# Nanobody mutations at a helical surface of Bacillus RNA polymerase

The nanobody covered a mostly helical surface of RNA polymerase from Bacillus, where a cluster of aspartates lay beside aromatic and aliphatic side chains. All structures and binding effects described here were computed, not measured.

Target sequence, possibly a single domain: MLMIFNSEEDLIIAMKKHDQDALKEVIDQYGKLILYIIHKSLSTPIEKQYVDDCYNDVFTVIWFNIDQFDNVKSGIIAAFYRYHV

Starting nanobody: EVQLLESGGGEVQPGGSLRLSCAASGFTVGTSSMSWYRQAPGKQREWVSVITSRGRIMYAESVKGRFTISRDNAKNTLYLQMSSLRAEDTAVYYCVRLVATYSGGGGGPEEYWGQGTLVTVKP

Structure prediction before any mutation:
């Protein structure tokens, strides 16, 4: 199925409607970026046990706060650095 | 196996209170993003509240100030305390776990849903 999010604006509109395909697309596009950021921040052996929790929390915050963001990438970065989710 | 079992629903008068419970197994509630959704008859599901693994709480505007989400990690249970109930709050309430996976690259979000518990607010 062609669930086209041809632009950042289309993706955000669908995220605001809580479209599950939009969340899947955000995870597909930004999951590796978020993992990279998390691993740079949670680098000690004790901190590494929280990587999965932090990953889930970033997308949870974006999913329920999408109205506050201009674009998904900046929202992901802000959610991580401001809130340490 | 992940299981979510809601309870605590029932009939209540307007202005009344109920506490919903969601007993979880197969995962740890205290380290998971957990949410409540509801679905009124003939309507689409709507989210009600969420608590993240780190304890950040968010509410839908329609329930702010009336509903409180919480969890008891010793009992592995999620709660929704509902107060000042209105006819509009009549719905089946669902406990939901949202999991975003990073393994495999192509995995989508997984939602694990309970069977629901009915809340009816009668005039």
């Amino acid at each position: 199925m062609l669930m086209i999010f041809n632009s950042e604006e289309d993706l955000i509109i669908a995220m605001k409607k809580h479209d599950q395909d939009a969340l899947k697309e955000v995870i597909d596009q930004y999951g590796k970026l978020i993992l990279y950021i998390i691993h740079k921040s949670l680098s000690t052996p004790i901190e590494k046990q929280y990587v999965d929790d932090c990953y889930n929390d970033v997308f949870t915050v974006i999913w329920f706060n999408i109205d506050q963001f201009d674009n998904v990438k900046s929202g992901i970065i802000a959610a991580f650095y401001r809130y340490h989710v | 196996e992940v299981q979510l079992l809601e309870s605590g629903g029932g009939e209540v008068q307007p202005g009344g209170s109920l506490r919903l419970s969601c007993a979880a197994s197969g995962f740890t509630v205290g380290t998971s993003s957990m949410s409540w959704y509801r679905q009124a008859p003939g309507k689409q599901r709507e989210w009600v509240s969420v608590i993240t693994s780190r304890g950040r709480i968010m509410y839908a505007e329609s329930v702010k100030g009336r509903f409180t989400i919480s969890r008891d990690n010793a009992k592995n249970t999620l709660y929704l305390q509902m107060s000042s109930l209105r006819a509009e709050d009549t719905a089946v309430y669902y406990c939901v776990r949202l999991v975003a996976t990073y393994s495999g690259g192509g995995g989508g979000p997984e939602e694990y849903w309970g069977q629901g518990t009915l809340v009816t607010v009668k005039p």

Residues were numbered sequentially along each chain, not by an antibody scheme. Initially, the binder's CDR1 and CDR2 loops met target D53, D57 and T60, while binder W47, V50 and M58 gathered around target F64. CDR3 reached across target Y55, N56, F59 and W63 toward L23. Each trial mutated the best design so far, called the template.

## Trial 1: T52Y

With T52Y, predicted binding came out weaker than for the template. In CDR2, T52 had rested against target D57 and T60, whereas the variant had no reliable pose. The tyrosine ring may have been too large to sit so close to the helix.

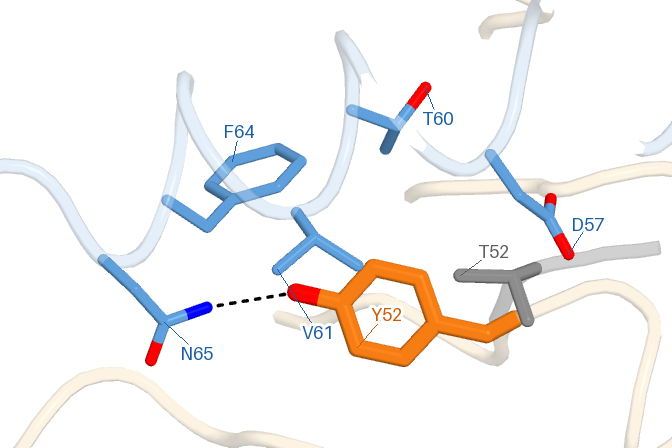
T52Y is shown near target D57, T60 and V61, with the old side chain gray, the new one orange and target residues blue. Here and below, any dashes link polar atoms that lie close in one sampled model; the description keeps to bonds found in a majority of the models.

## Trial 2: R54W

Were the binder to take on R54W, the expected result would be a loss of binding. This CDR2 arginine had hydrogen-bonded to target D57 through its backbone. The variant could not be placed with confidence, so added bulk and lost positive charge near the aspartates remained only possible causes.

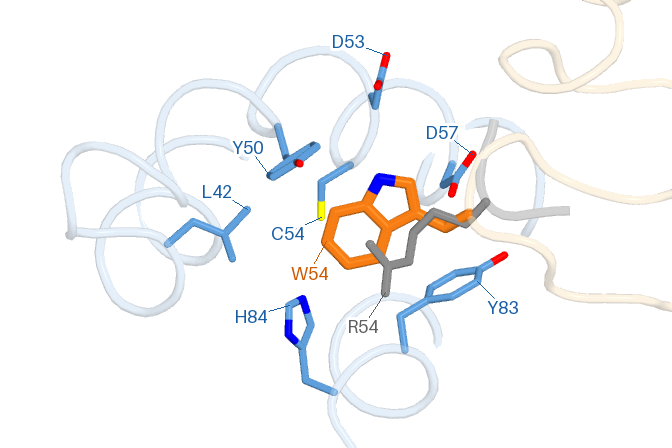
R54W is shown with target D53, D57, Y83 and H84.

## Trial 3: T31N

T31N was predicted to do little to binding. Threonine and asparagine both only grazed target D53, consistent with a peripheral CDR1 position, and the template was retained.

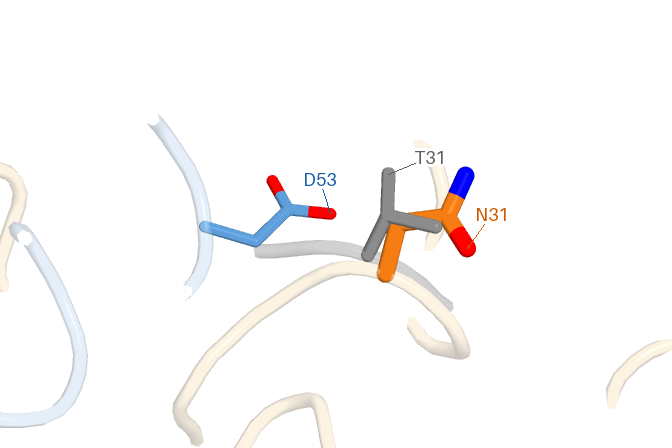
T31N is shown beside target D53.

## Trial 4: S53E

Computationally, the binder carrying S53E bound very unfavorably compared with the template. In CDR2, S53 had touched target D53 and hydrogen-bonded to target D57 through both backbone and side chain. No dependable pose emerged with glutamate, whose length and negative charge probably suited this acidic patch poorly.

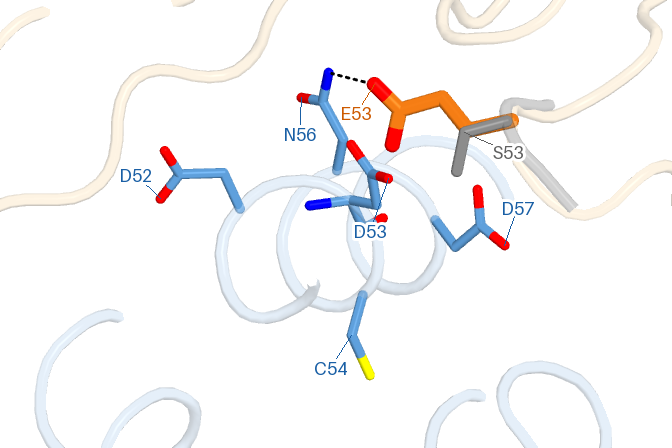
S53E is shown among target D52, D53, N56 and D57.

## Trial 5: R56V

Put simply, R56V left the modelled binder sticking about as tightly as before. Valine preserved this CDR2 position's contact with target Y83, and binder R54 gained packing against target D57. The charge seemed dispensable here, but the mutation was not adopted.

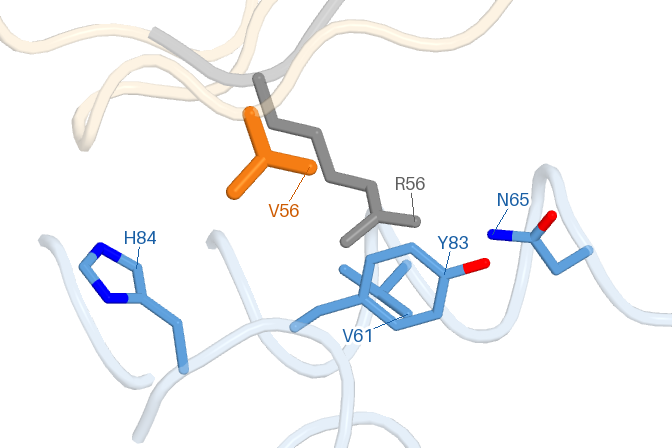
R56V is shown near target V61, N65 and Y83.

## Trial 6: E111N

With E111N, computed binding came out about equal to that of the template, which was kept. A CDR3 hydrogen bond to target Q20 dwindled to a marginal contact, while binder R56 gained one to the backbone of target Y83, perhaps in compensation.

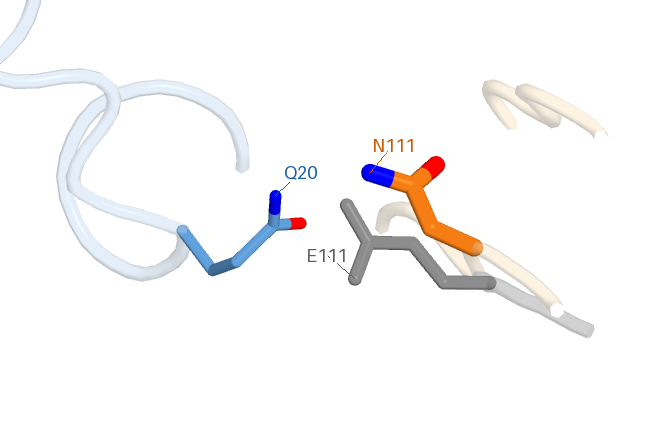
E111N is shown beside target Q20.

## Trial 7: T52N, R54Y and L98G

Taking on T52N, R54Y and L98G brought a large predicted loss of binding. The two CDR2 residues had together engaged target D57 and T60, and L98 in CDR3 had leaned on target W63. Glycine removed that hydrophobic side chain, but the pose was uncertain and no single mutation could be blamed.

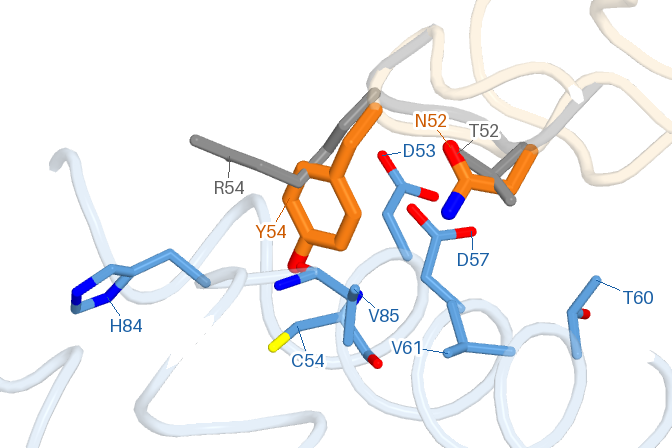
R54Y and T52N are shown near target D53, D57 and T60, with the variant laid onto the template's pose.

## Trial 8: T31S, S33N and T101R

For T31S, S33N and T101R, the prediction was reduced binding. Binder T31 had skimmed target D53, S33 had hydrogen-bonded to target D57 and T60, and the T101 backbone had bonded to target Y55. Asparagine may have crowded the serine's site, although three changes and no trustworthy pose left this unresolved.

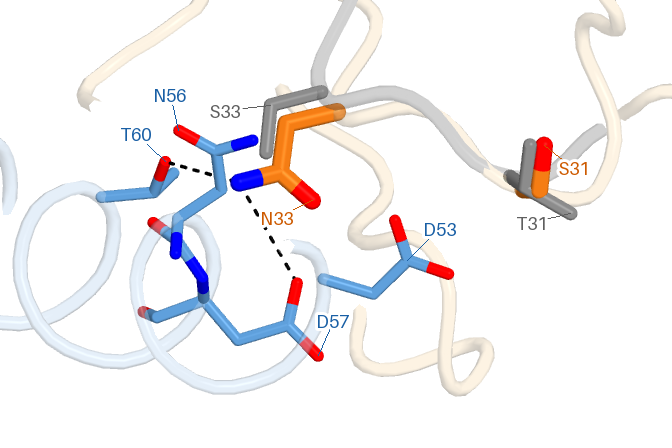
S33N and T31S are shown with target D53, N56, D57 and T60.

## Trial 9: L98G, A100L and Y102R

The binder carrying L98G, A100L and Y102R was computed to bind far less favorably than the template, with no well-defined pose. In CDR3, L98 had contacted target W63, A100 target N56 and F59, and Y102 target L35, D52 and Y55. Removing the original leucine and tyrosine plausibly cost packing, but individual effects were not separable.

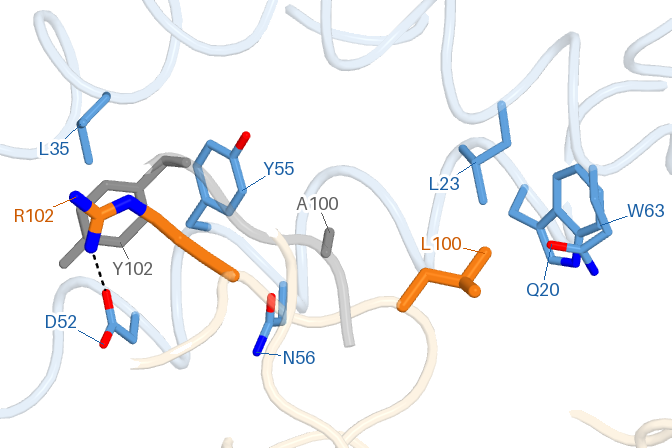
A100L and Y102R are shown with target L23, L35, D52, Y55 and W63.

## Trial 10: A100F

A100F made the modelled binder stick much more tightly, and this variant became the template. Alanine had packed only against target F59. Phenylalanine reached target L23, F59, T60 and W63 while preserving the backbone hydrogen bond to target N56, and the backbone of binder L98 added another to N56.

The ring apparently filled a hydrophobic hollow that a methyl group had left largely empty. This seemed to outweigh the packing lost between binder S53 and target D53, and between binder P109 and target K24 and I27.

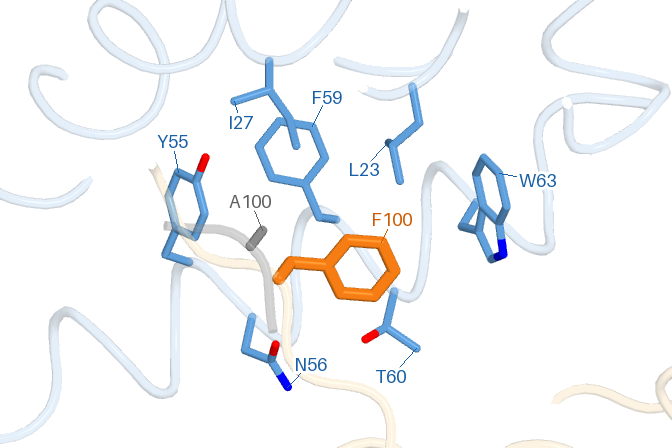
A100F is shown among target L23, F59, T60 and W63.

## Trial 11: P109V

With P109V, predicted binding came out stronger, and the mutation was carried forward. In the template, this CDR3 proline had lain against target W63. Valine met target L23 instead, and binder framework residue Y37 gained contact with target F64. Releasing proline's backbone constraint may have let the loop settle better while remaining hydrophobic.

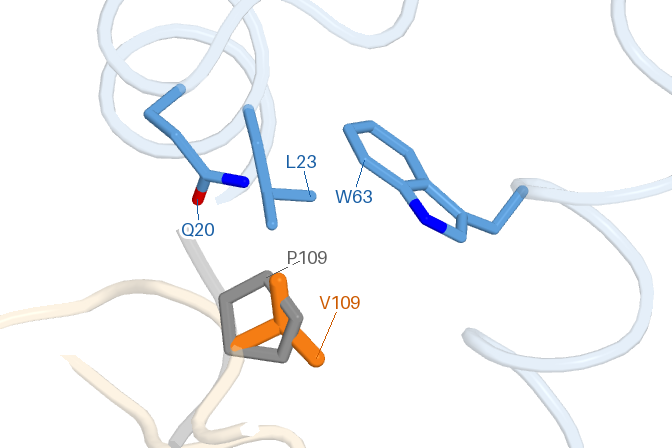
P109V is shown with target Q20, L23 and W63.

## Trial 12: S33R, S53V and Y102F

Were the binder to acquire S33R, S53V and Y102F, a large loss of binding would be expected. Binder S33 had hydrogen-bonded to target N56 and T60, S53 to target D57, and Y102 to target D52. The variant lacked all three hydroxyls and a credible pose. Lost bonds or crowding could have contributed, but no mutation was isolated.

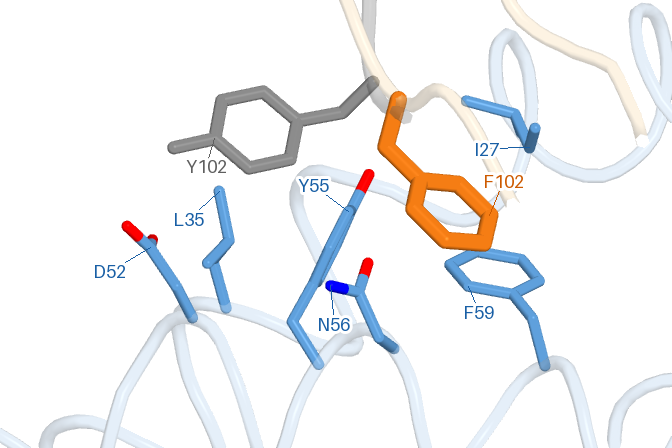
Y102F is shown near target L35, D52 and Y55.

## Trial 13: F100V

F100V was predicted to reduce binding sharply. Valine retained target Y55, N56 and F59 as partners and reached I27, but lost L23, T60 and W63. Binder L98 also left target F64, and Y102 lost its hydrogen bond to target D52. New CDR3 contacts with target Q20, D28 and G31 apparently could not replace the ring.

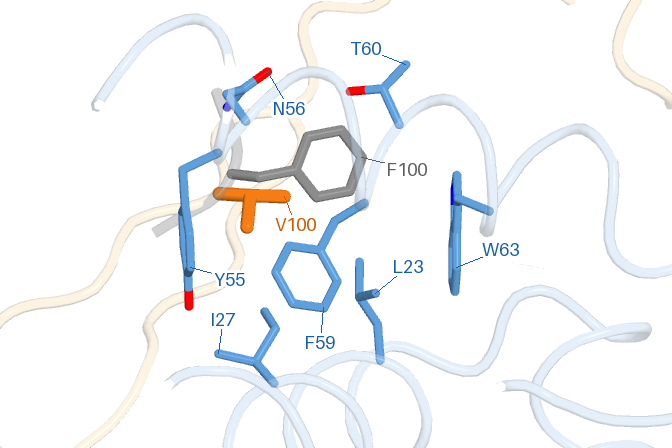
F100V is shown among target L23, I27, F59 and W63.

## Trial 14: T52S, S103G and G104A

Computationally, the binder carrying T52S, S103G and G104A bound favorably compared with the template, and replaced it. S52 kept threonine's packing against target D57 and T60 and added a hydrogen bond to D57. Binder S53 exchanged its earlier bonds for ones to the backbone of target D53 and D57, R54 gained packing against target D57, and Y37 left target F64.

Neither CDR3 position touched the target steadily before or after. The smaller serine may have seated CDR2 better, but altered CDR3 flexibility could also have contributed.

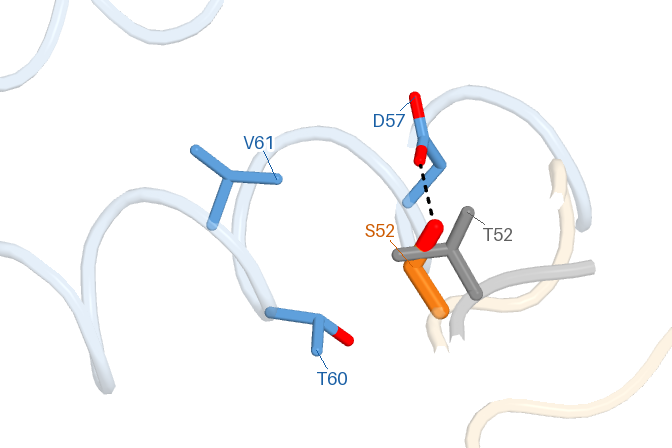
T52S is shown with target D57, T60 and V61.

## Trial 15: F100I

F100I made the binder stick far less tightly in the model. Isoleucine contacted target L23, I27, Y55 and F59 and kept the backbone bond to N56, but missed T60 and W63, as valine had. Binder S53 and R54 also each lost a hydrogen bond. Hydrophobicity alone seemed insufficient without the ring's reach and flat face.

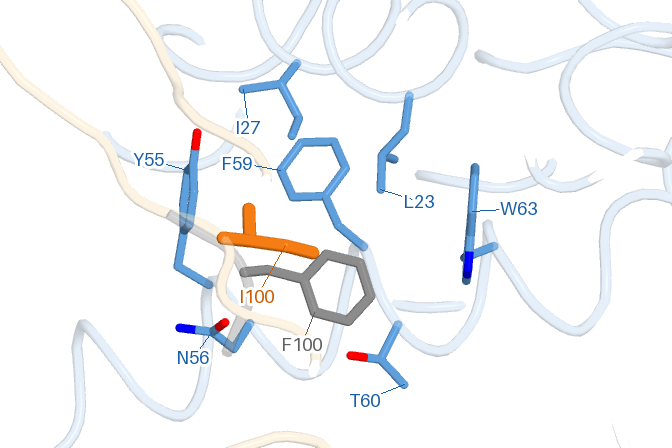
F100I is shown among target L23, Y55, F59, T60 and W63.

## Trial 16: V50Y, R54L and G106Q

With V50Y, R54L and G106Q, predicted binding came out far weaker. The new CDR2 tyrosine kept valine's contact with target F64, reached T60 and hydrogen-bonded to D57. Leucine traded arginine's contacts with target C54, D57 and H84 for target Y50 and Y83, while glutamine in CDR3 lost glycine's faint contact with target K24.

The pose shifted, separating binder S33 from target T60 and breaking the bond from binder S52 to target D57. The new contacts thus appeared to come at the expense of established ones.

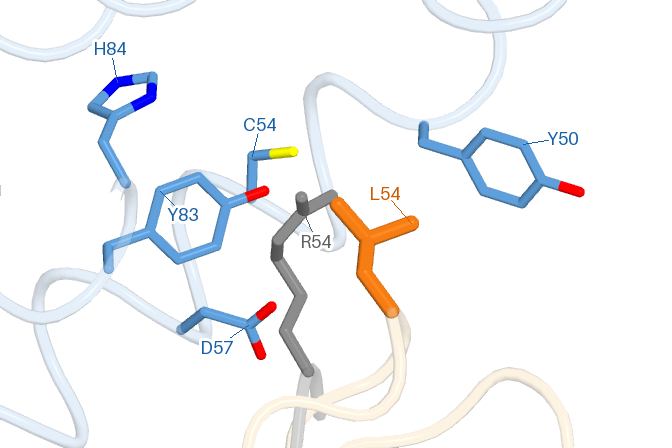
R54L is shown near target Y50, C54, D57, Y83 and H84.

## Trial 17: G106D

Taking on G106D produced essentially no change in computed binding, so the template stood. Glycine had brushed target K24, but aspartate formed no lasting contact despite its complementary charge. Binder Y37 regained target F64 without evident benefit.

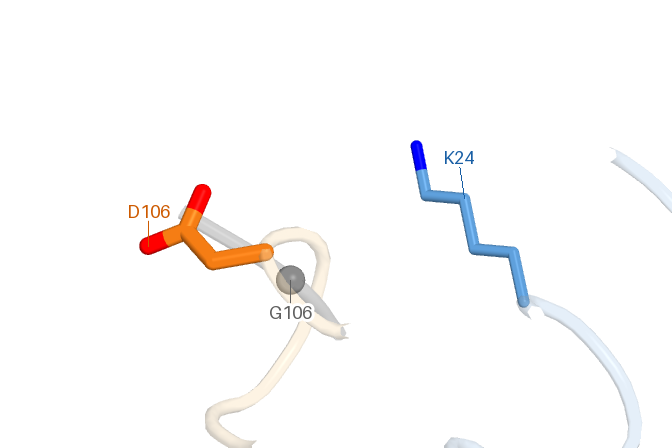
G106D is shown beside target K24.

## Final design: T52S, A100F, S103G, G104A and P109V

The best design came from trial 14. It had a confidently modelled interface and was predicted to bind far better than the starting nanobody.

Final sequence: EVQLLESGGGEVQPGGSLRLSCAASGFTVGTSSMSWYRQAPGKQREWVSVISSRGRIMYAESVKGRFTISRDNAKNTLYLQMSSLRAEDTAVYYCVRLVFTYGAGGGGVEEYWGQGTLVTVKP

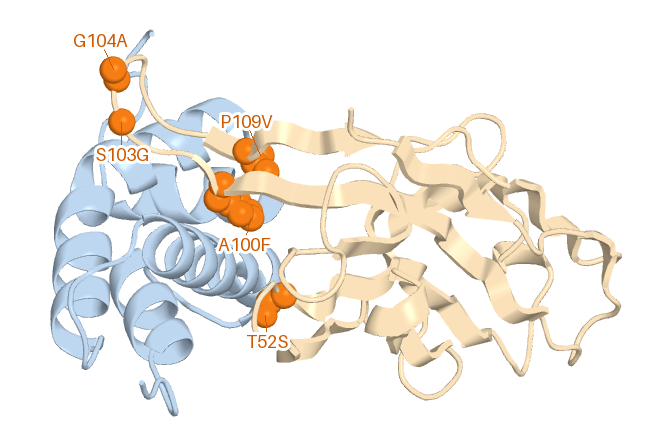
The final complex is shown with the target pale blue, the binder pale orange and side chains that differ from the start as orange spheres.

## What the target wanted from a binder

The predictions most clearly favored phenylalanine at binder position 100, spanning target L23, Y55, F59, T60 and W63. Alanine, valine and isoleucine all fell well short. Valine was preferred to proline at binder position 109. The favored design also retained binder W47, V50, M58 and L98 around target F64, and binder Y102 against target L35 and Y55, although none was varied alone.

Around target D53, N56, D57 and T60, the predictions favored small hydrogen-bonding side chains, with serine at binder positions 33, 52 and 53, though some evidence came from combined mutations. They argued against tyrosine at 52, glutamate at 53 and tryptophan in place of arginine at 54. Single polar substitutions at peripheral binder positions 31, 106 and 111 made little predicted difference.